# Substitutions in a minibinder modeled against a DUF1573 domain-containing protein

The starting design was an 81-residue minibinder that lay along an exposed strand of its target, a DUF1573 domain-containing protein from Candidatus Roizmanbacteria. All structures and binding effects described here were computed, and none was tested experimentally.

Target sequence: MIKKDQSEDRSANFKIKNVGQKSLQLSNINSSCNCTFGQVVIDGKESEVFGMHNVSDFAGEVLPGKEVIIKVTYRPSIMPVYGVVEREVYVNTNDPENPKLVFKVKATVN

Starting design: GAYLPGYSALLIIPNGSPLPLSDAEREAIRRAARENRPEVRWIIIALGGRLSEPIDVRDYDSDEELDAAIDRAIDELEAAA

Here is the predicted structure of the unmutated complex.
Amino acid sequence: MIKKDQSEDRSANFKIKNVGQKSLQLSNINSSCNCTFGQVVIDGKESEVFGMHNVSDFAGEVLPGKEVIIKVTYRPSIMPVYGVVEREVYVNTNDPENPKLVFKVKATVN
Amino acid sequence: GAYLPGYSALLIIPNGSPLPLSDAEREAIRRAARENRPEVRWIIIALGGRLSEPIDVRDYDSDEELDAAIDRAIDELEAAA
């Protein structure tokens, strides 16, 4: 049990809803470590994974009234660290008030 | 930056909307929250370069109570701006 939990990926889905009047541009998906990946999910279709070793030239758009899902995956088997860990995915936007979004996954690794 | 724990979380961004928000813009945020509350645990509002504290939808029994929580979060974000 403990070793199974230690090796399993942890994923979380985050929905971004644009309720404004201007398109929200997303770009440059990156992560805090090579153990953590970001993906964009549009209409149930997952993009390739992005992170430190595949920093994205991704360019996506969330039109007014529309939404997108950011899937964040932490894979502890790549860099085992024990205890409570917090990993991050970053997404740049064209919103001068929110130029960089940070998505966190918190996990317990035994 | 925005960070969201766990299961299903919603980040609401009124992109392109200067502060203070109009009544219509506030209602758009309330509506997004109400429409998504069956699918999400946490709601976070991004406004004026800041994020609200996470709003746990399970703390509110009705849409009216959720609307009030949304209004309080917007008021706090606007006051801090």

The binder's first strand paired with the target through backbone hydrogen bonds: Ala9 with target Lys15, Leu11 with target Lys15 and Lys17, and Ile13 with target Lys17 and Val19. Its side chains rested against target Phe14, Lys15, Ile16, Val19 and Leu101. Beyond the strand, binder Asn15 hydrogen-bonded to the target loop at Gln21–Ser23. Binder Asn36 and Glu39 met target Lys15 with a hydrogen bond and a salt bridge, respectively. All substitutions below are in the binder.

## Variant 1: p.Ser17Lys

The substitution p.Ser17Lys was predicted to be harmful. The loop serine had only grazed target Gly20, whereas lysine lay against target Gly20 and Gln21. Added contact thus brought no benefit, possibly because it placed a positive charge near a lysine-rich stretch of the target. The starting design was retained.

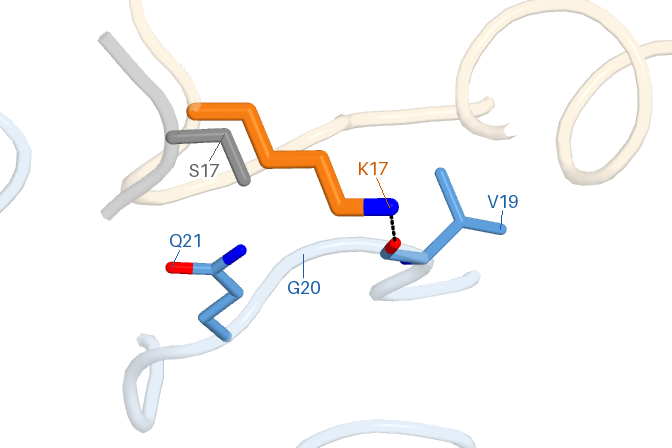
Close-up of p.Ser17Lys with target Val19, Gly20 and Gln21, showing the old side chain in gray, the new one in orange and target residues in blue. In every panel, a dashed line is a polar contact in that particular model; some don't hold up in repeat predictions, and the text doesn't count them.

## Variant 2: p.Ile44Thr and p.Leu51Arg

Together, p.Ile44Thr and p.Leu51Arg left predicted affinity about level with the starting design. Position 44, in the binder's second strand, made no lasting target contact as either residue. Arginine reached farther from its loop than Leu51 had, but only brushed target Leu101 and Val102. The pair was not adopted.

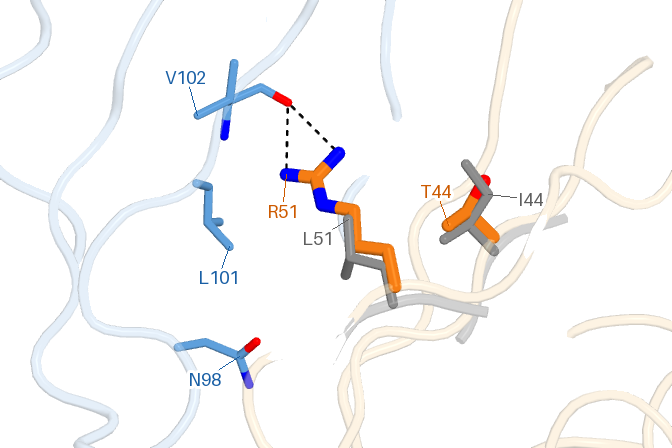
The substitutions p.Leu51Arg and p.Ile44Thr, with target Asn98, Leu101 and Val102.

## Variant 3: p.Leu51Arg

Alone, p.Leu51Arg was predicted to be harmless but no improvement. The arginine just reached target Val102. Binder Ala32 gained contact with target Lys17 while binder Ile13 lost contact with target Ile16. The starting design remained the best design so far.

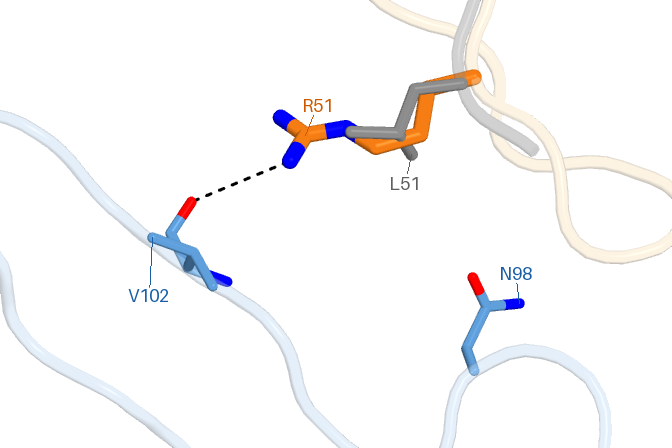
The substitution p.Leu51Arg, with target Asn98 and Val102.

## Variant 4: p.Tyr7Glu, p.Ile44Thr and p.Leu51Arg

With p.Tyr7Glu, p.Ile44Thr and p.Leu51Arg combined, predicted affinity rose. Glu7, just before the first strand, skimmed target Ala12 and Asn13, little more than tyrosine had done. Thr44 stayed clear of the target, and Arg51 lightly touched target Asn98 and Lys100–Val102. The binder's N-terminal loop settled, with Ala2 against target Glu86 and Lys104, and Tyr3 against target Phe14.

Only p.Tyr7Glu distinguished this design from variant 2, so it accounted for the gain in this background, perhaps by repositioning that loop. All three substitutions were carried forward.

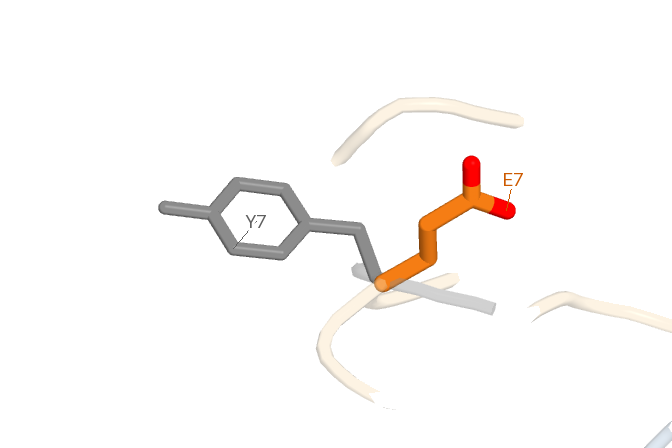
Close-up of p.Tyr7Glu, with no target residue near enough to be drawn.

## Variant 5: p.Tyr3Leu, p.Ser8Asp and p.Ala9Leu

The combination of p.Tyr3Leu, p.Ser8Asp and p.Ala9Leu came out even with variant 4 in the prediction. Leu3 gave up the tyrosine's contact with target Phe14 and its backbone bonds to target Lys104 and Lys106. The strand slid by one residue: Asp8 took over from position 9 in touching target Phe14 and bonding to target Lys15, Leu9 leaned on that lysine, and binder Leu10 paired with target Lys15 and Lys17. Gains and losses apparently canceled, and variant 4 was kept.

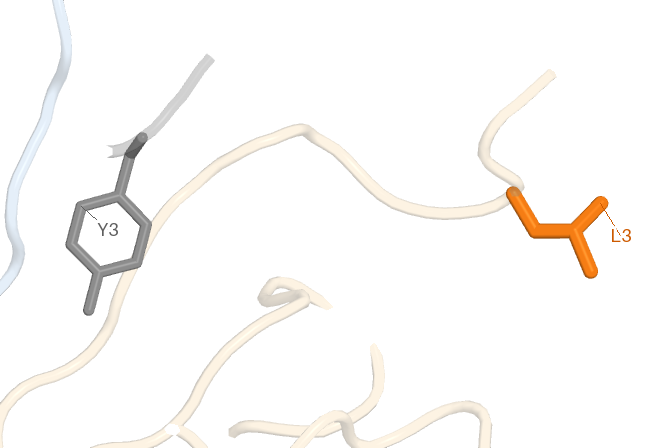
The substitution p.Tyr3Leu, with the old binder superposed on the new pose and no target residue within drawing range.

## Variant 6: p.Gly6Pro

Introducing p.Gly6Pro made no appreciable difference to predicted affinity. Gly6 had formed a backbone bond with target Ser11; proline, which lacks an amide hydrogen, made no persistent contact. The pose moved, and binder Ser8 and Leu10 bonded to the backbone of target Lys15, possibly offsetting lost N-terminal contacts. Variant 4 remained in place.

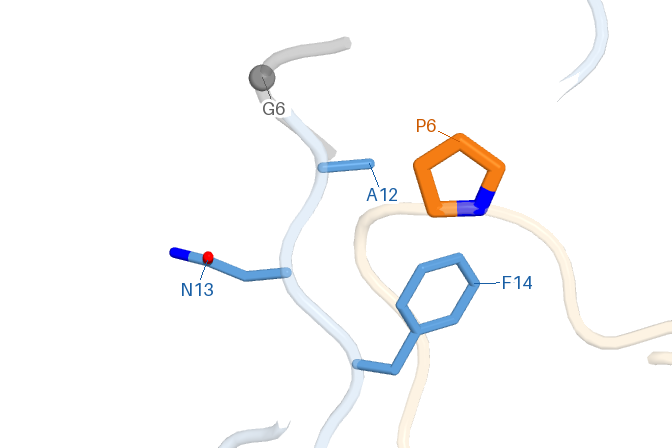
The substitution p.Gly6Pro with target Ala12, Asn13 and Phe14, the old binder overlaid on the new pose.

## Variant 7: p.Leu11Met

The exchange p.Leu11Met was predicted to be neutral. Methionine preserved the backbone bonds to target Lys15 and Lys17 but lost the leucine's contact with target Leu101. Another sizable nonpolar side chain seemed sufficient at this strand position, though it was not adopted.

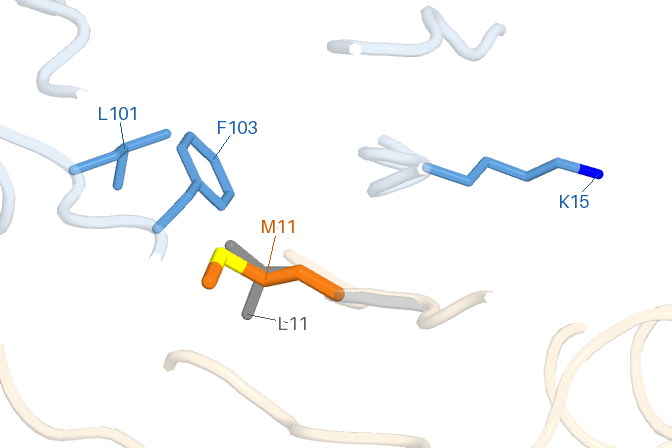
The substitution p.Leu11Met, with target Lys15, Leu101 and Phe103.

## Variant 8: p.Asn15Pro and p.Glu25Arg

The variant carrying p.Asn15Pro and p.Glu25Arg came out behind variant 4 in the prediction. Asn15 had hydrogen-bonded to target Asn18 and Gln21–Ser23, whereas proline retained only a contact with target Asp95. In the binder's first helix, Arg25 traded the glutamate's hydrogen bond with target Gln21 for one to the backbone of target Val19, and the pose shifted. A rigid proline without hydrogen-bond donors may have suited the target loop poorly, but neither substitution was isolated. Both were dropped.

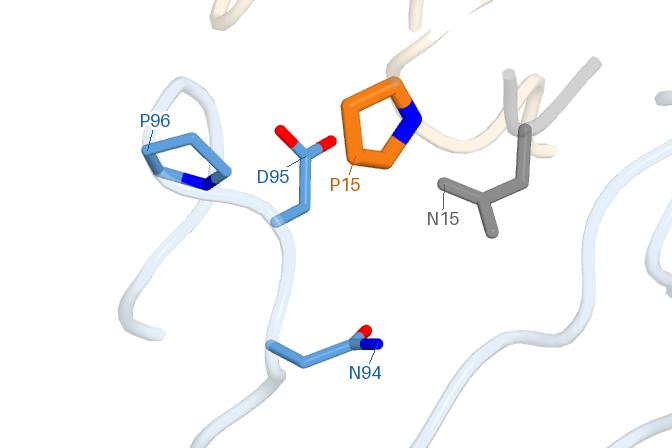
The substitution p.Asn15Pro with target Asn94, Asp95 and Pro96, the old binder overlaid on the new pose.

## Variant 9: p.Pro5Asp and p.Asn15Gln

The pair p.Pro5Asp and p.Asn15Gln was predicted to be helpful. Asp5 abandoned the proline's contacts with target Arg10, Val105 and Ala107. Gln15 gave up the asparagine's hydrogen-bond network, instead resting against target Lys22 and Asp95 and bonding to the latter through its backbone.

The strand adopted the shifted register, with binder Ser8 paired to target Lys15 and binder Leu10 to target Lys15 and Lys17. Similar shifts had brought no gain in variants 5, 6 and 8, so register alone did not explain the result, and neither substitution could be credited separately. This became the best design so far.

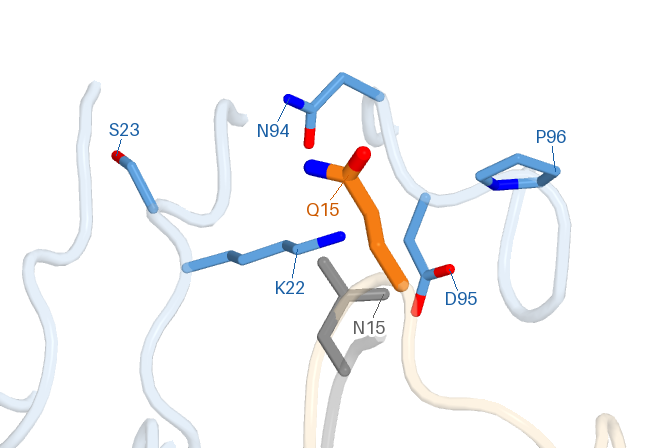
The substitution p.Asn15Gln with target Lys22, Ser23 and Asn94–Pro96, the old binder overlaid on the new pose.

## Variant 10: p.Leu11Ala

With p.Leu11Ala, predicted affinity fell sharply from that of variant 9. In the shifted register, Leu11 had lain along target Lys17. Alanine lost that contact, and the strand slipped back, with Ala11 bonding to the backbone of target Lys15 and Lys17. Given the earlier tolerance of methionine, nonpolar bulk probably mattered here. Leucine was retained.

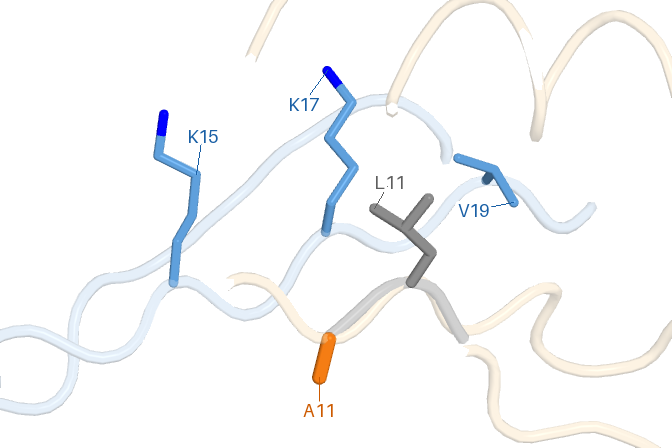
The substitution p.Leu11Ala, with target Lys15, Lys17 and Val19.

## Variant 11: p.Tyr3Ile, p.Ala9Glu and p.Leu10Trp

Combined, p.Tyr3Ile, p.Ala9Glu and p.Leu10Trp came out far behind variant 9 in the prediction. Leu10 had paired with the target strand and touched target Leu101. Tryptophan instead lay over target Lys15 and Lys17, leaving the leucine's roles to binder Leu11 as the register reverted. Glu9 met target Phe14 and bonded to the backbone of target Lys15, while Ile3 gained a backbone bond with target Thr108. The large indole may not have fitted the leucine's place, although it was not tested alone. None was kept.

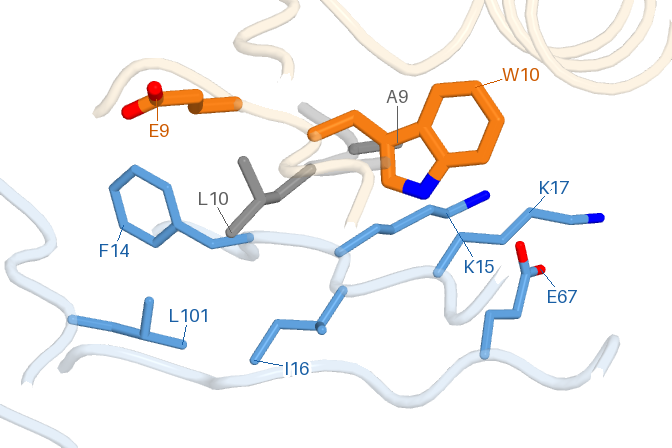
The substitutions p.Leu10Trp and p.Ala9Glu, with target Phe14–Lys17, Glu67 and Leu101.

## Variant 12: p.Ala2Leu and p.Ile29Thr

Predicted affinity fell with p.Ala2Leu and p.Ile29Thr. Position 2 swapped a glancing contact with target Thr108 for one with target Lys104, and helix position 29 stayed at the fringe of target Val19. Elsewhere, binder Pro14 and Gln15 changed partners on the target loops. These contacts did not clearly explain the decline, and variant 9 stood.

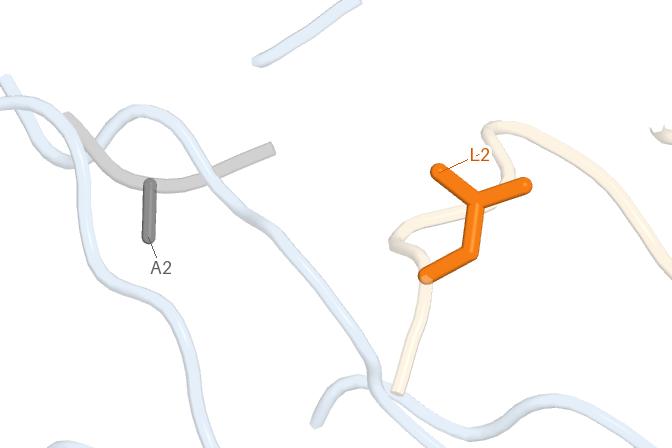
The substitution p.Ala2Leu, with the old binder superposed on the new pose and no target residue near enough to appear.

## Variant 13: p.Ala2Glu and p.Tyr3Glu

The substitutions p.Ala2Glu and p.Tyr3Glu were predicted to be harmless, without benefit. Both positions had been marginal to the interface, and the glutamates only brushed target Lys104 and Lys106, respectively. Despite the opposite charges, no salt bridge formed. Variant 9 was again retained.

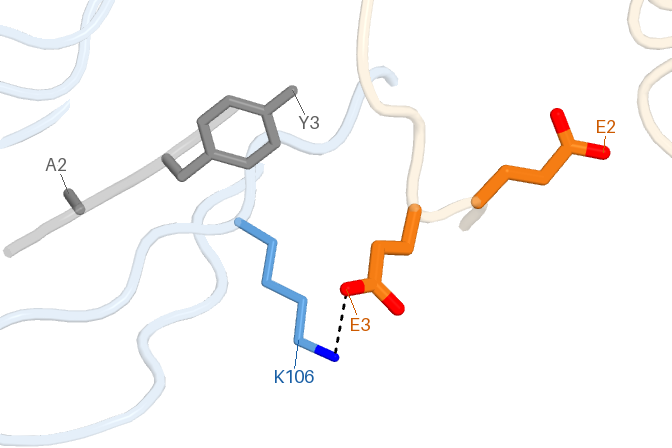
The substitutions p.Tyr3Glu and p.Ala2Glu with target Lys106, the old binder overlaid on the new pose.

## Variant 14: p.Ile13Val

The single substitution p.Ile13Val came out ahead of variant 9 in the prediction. Isoleucine had pressed against target Val19 and Gly20, which the shorter valine only skimmed. Binder Ile12 moved from target Leu24 and Asn98 to target Leu101, binder Tyr3 met target Lys104, and binder Glu7 hydrogen-bonded to the backbone of target Asn13. Removing one methyl group may have let the strand seat better while preserving a strand-favoring branched side chain. This became the best design so far.

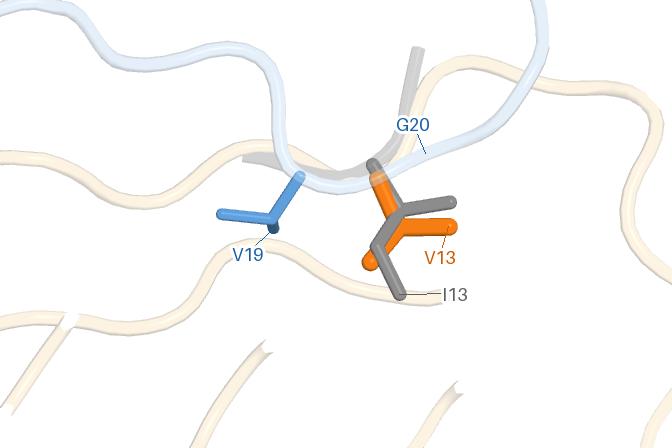
The substitution p.Ile13Val, with target Val19 and Gly20.

## Variant 15: p.Glu39Arg and p.Ala46Asp

Together, p.Glu39Arg and p.Ala46Asp were predicted to be very harmful. Arg39 left the interface, ending the glutamate's salt bridge with target Lys15. Asp46, in the second strand, gained a hydrogen bond to target Asn98, while binder Gly1 and Tyr3 lost hold of target Lys104. Charge reversal beside a lysine was a plausible cause, though the aspartate may also have contributed. Variant 14 was kept.

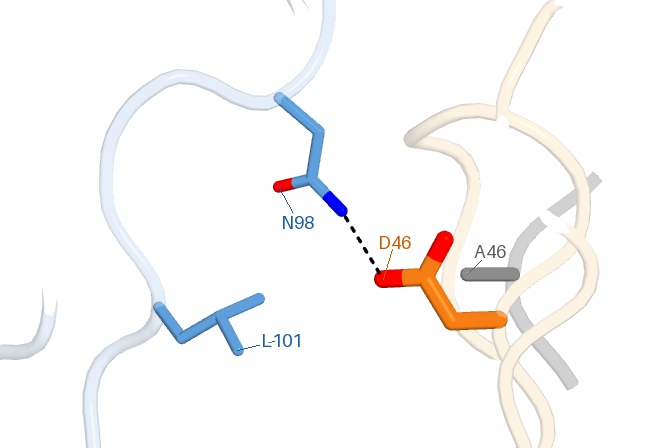
The substitution p.Ala46Asp, with target Asn98 and Leu101.

## Variant 16: p.Glu7Leu and p.Arg51Pro

For p.Glu7Leu with p.Arg51Pro, predicted affinity fell steeply. Leu7 still touched target Asn13 but could not reproduce the glutamate's hydrogen bond. Pro51 lost the arginine's hydrogen bond to target Asn98, and nearby binder Gly49 lost its bond to target Glu97. Polar links thus disappeared at both ends of the interface, and either loss could have mattered. Neither substitution was adopted.

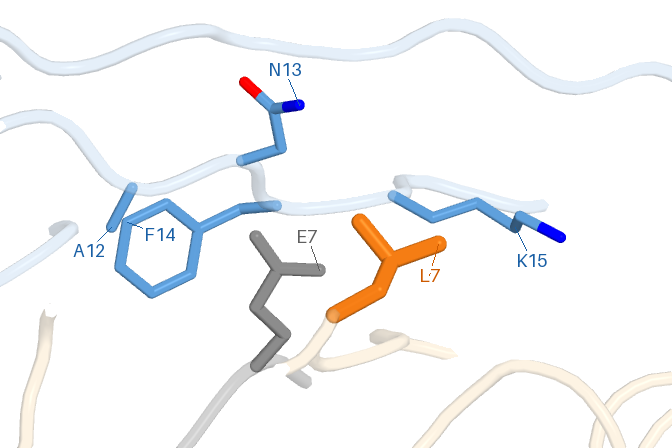
The substitution p.Glu7Leu, with target Ala12–Lys15.

## Variant 17: p.Ala9Ser, p.Gln15Tyr and p.Glu35Asp

The set p.Ala9Ser, p.Gln15Tyr and p.Glu35Asp came out behind variant 14 in the prediction. The register reverted, with Ser9 pairing to target Asn13 and Lys15. Tyr15 spread across target Gln21–Leu24, Asn94 and Asp95, leaving the glutamine's contacts with target Pro96 and Glu97. The shorter Asp35 lost the helix's salt bridge to target Lys17. The tyrosine's broad contacts apparently did not compensate for the other changes, and variant 14 stood.

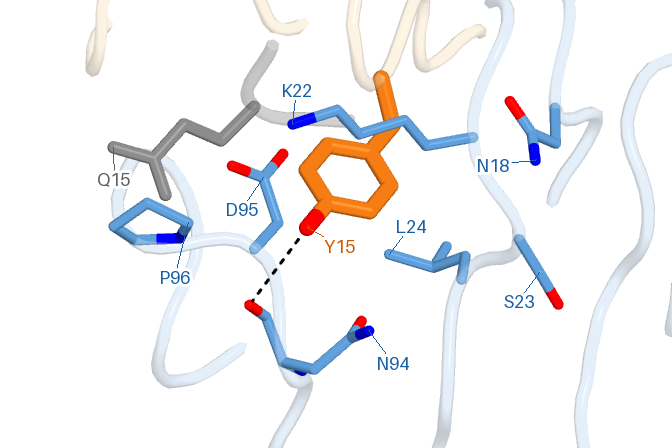
The substitution p.Gln15Tyr with target Asn18, Lys22–Leu24 and Asn94–Pro96, the old binder overlaid on the new pose.

## Variant 18: p.Glu7Pro, p.Leu11Lys and p.Glu39Asp

With p.Glu7Pro, p.Leu11Lys and p.Glu39Asp, the design came out far behind variant 14 in the prediction. Pro7 bonded to target Asn13 through its backbone alone. As the pose shifted, position 11 gave up its side-chain contacts with target Lys17 and Val19, and the lysine extended toward target Leu101–Phe103, placing a charge beside nonpolar residues. Asp39 lost the salt bridge to target Lys15, perhaps for lack of reach. The individual effects could not be separated, and all three were dropped.

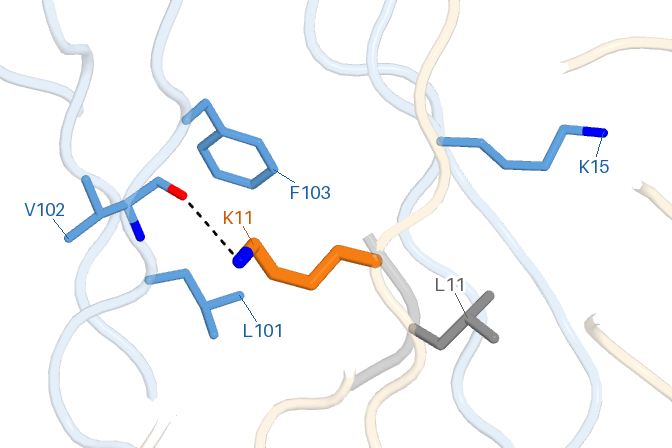
The substitution p.Leu11Lys with target Lys15 and Leu101–Phe103, the old binder overlaid on the new pose.

## The final design

Variant 14 was the best overall, carrying p.Pro5Asp, p.Tyr7Glu, p.Ile13Val, p.Asn15Gln, p.Ile44Thr and p.Leu51Arg. It came out far ahead of the starting design in the prediction, and its interface was modeled with confidence.

Final design: GAYLDGESALLIVPQGSPLPLSDAEREAIRRAARENRPEVRWITIALGGRRSEPIDVRDYDSDEELDAAIDRAIDELEAAA

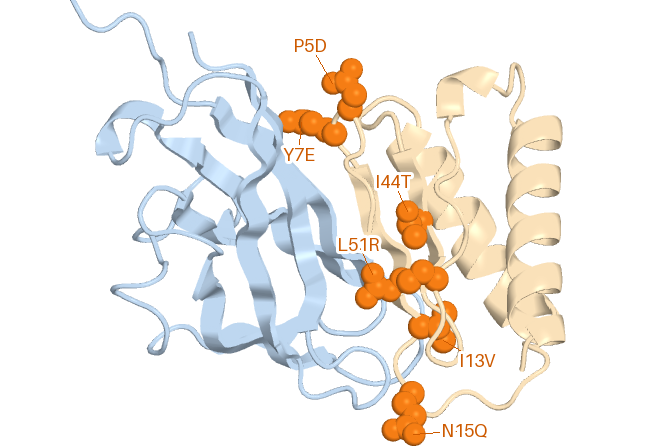
The whole final complex, with the target in pale blue, the binder in pale orange and side chains that differ from the start as orange spheres.

## What the predictions favored

The predictions favored a strand pairing binder Ser8, Leu10 and Ile12 with the backbone of target Lys15, Lys17 and Val19. Medium-sized nonpolar side chains suited it, with binder Leu10 and Ile12 against target Leu101, and binder Leu11 against target Lys17 and Val19. At binder position 13, valine was preferred to isoleucine.

Polar contacts surrounded this core. Binder Glu35 and Glu39 formed salt bridges with target Lys17 and Lys15, and binder Asn36 hydrogen-bonded to the latter. Binder Glu7 bonded to target Asn13, while binder Gln15, Gly49 and Arg51 engaged the target loop at Asp95–Asn98. Binder positions 2 and 3 tolerated glutamate without gaining from it.

Among single substitutions, the predictions argued against alanine at binder position 11 and lysine at 17. Less certainly, because these came in combinations, they disfavored tryptophan at 10, lysine at 11, proline or tyrosine at 15, loss of the polar side chains at 7 and 51, and shortening the glutamates at 35 and 39 or reversing the charge at 39.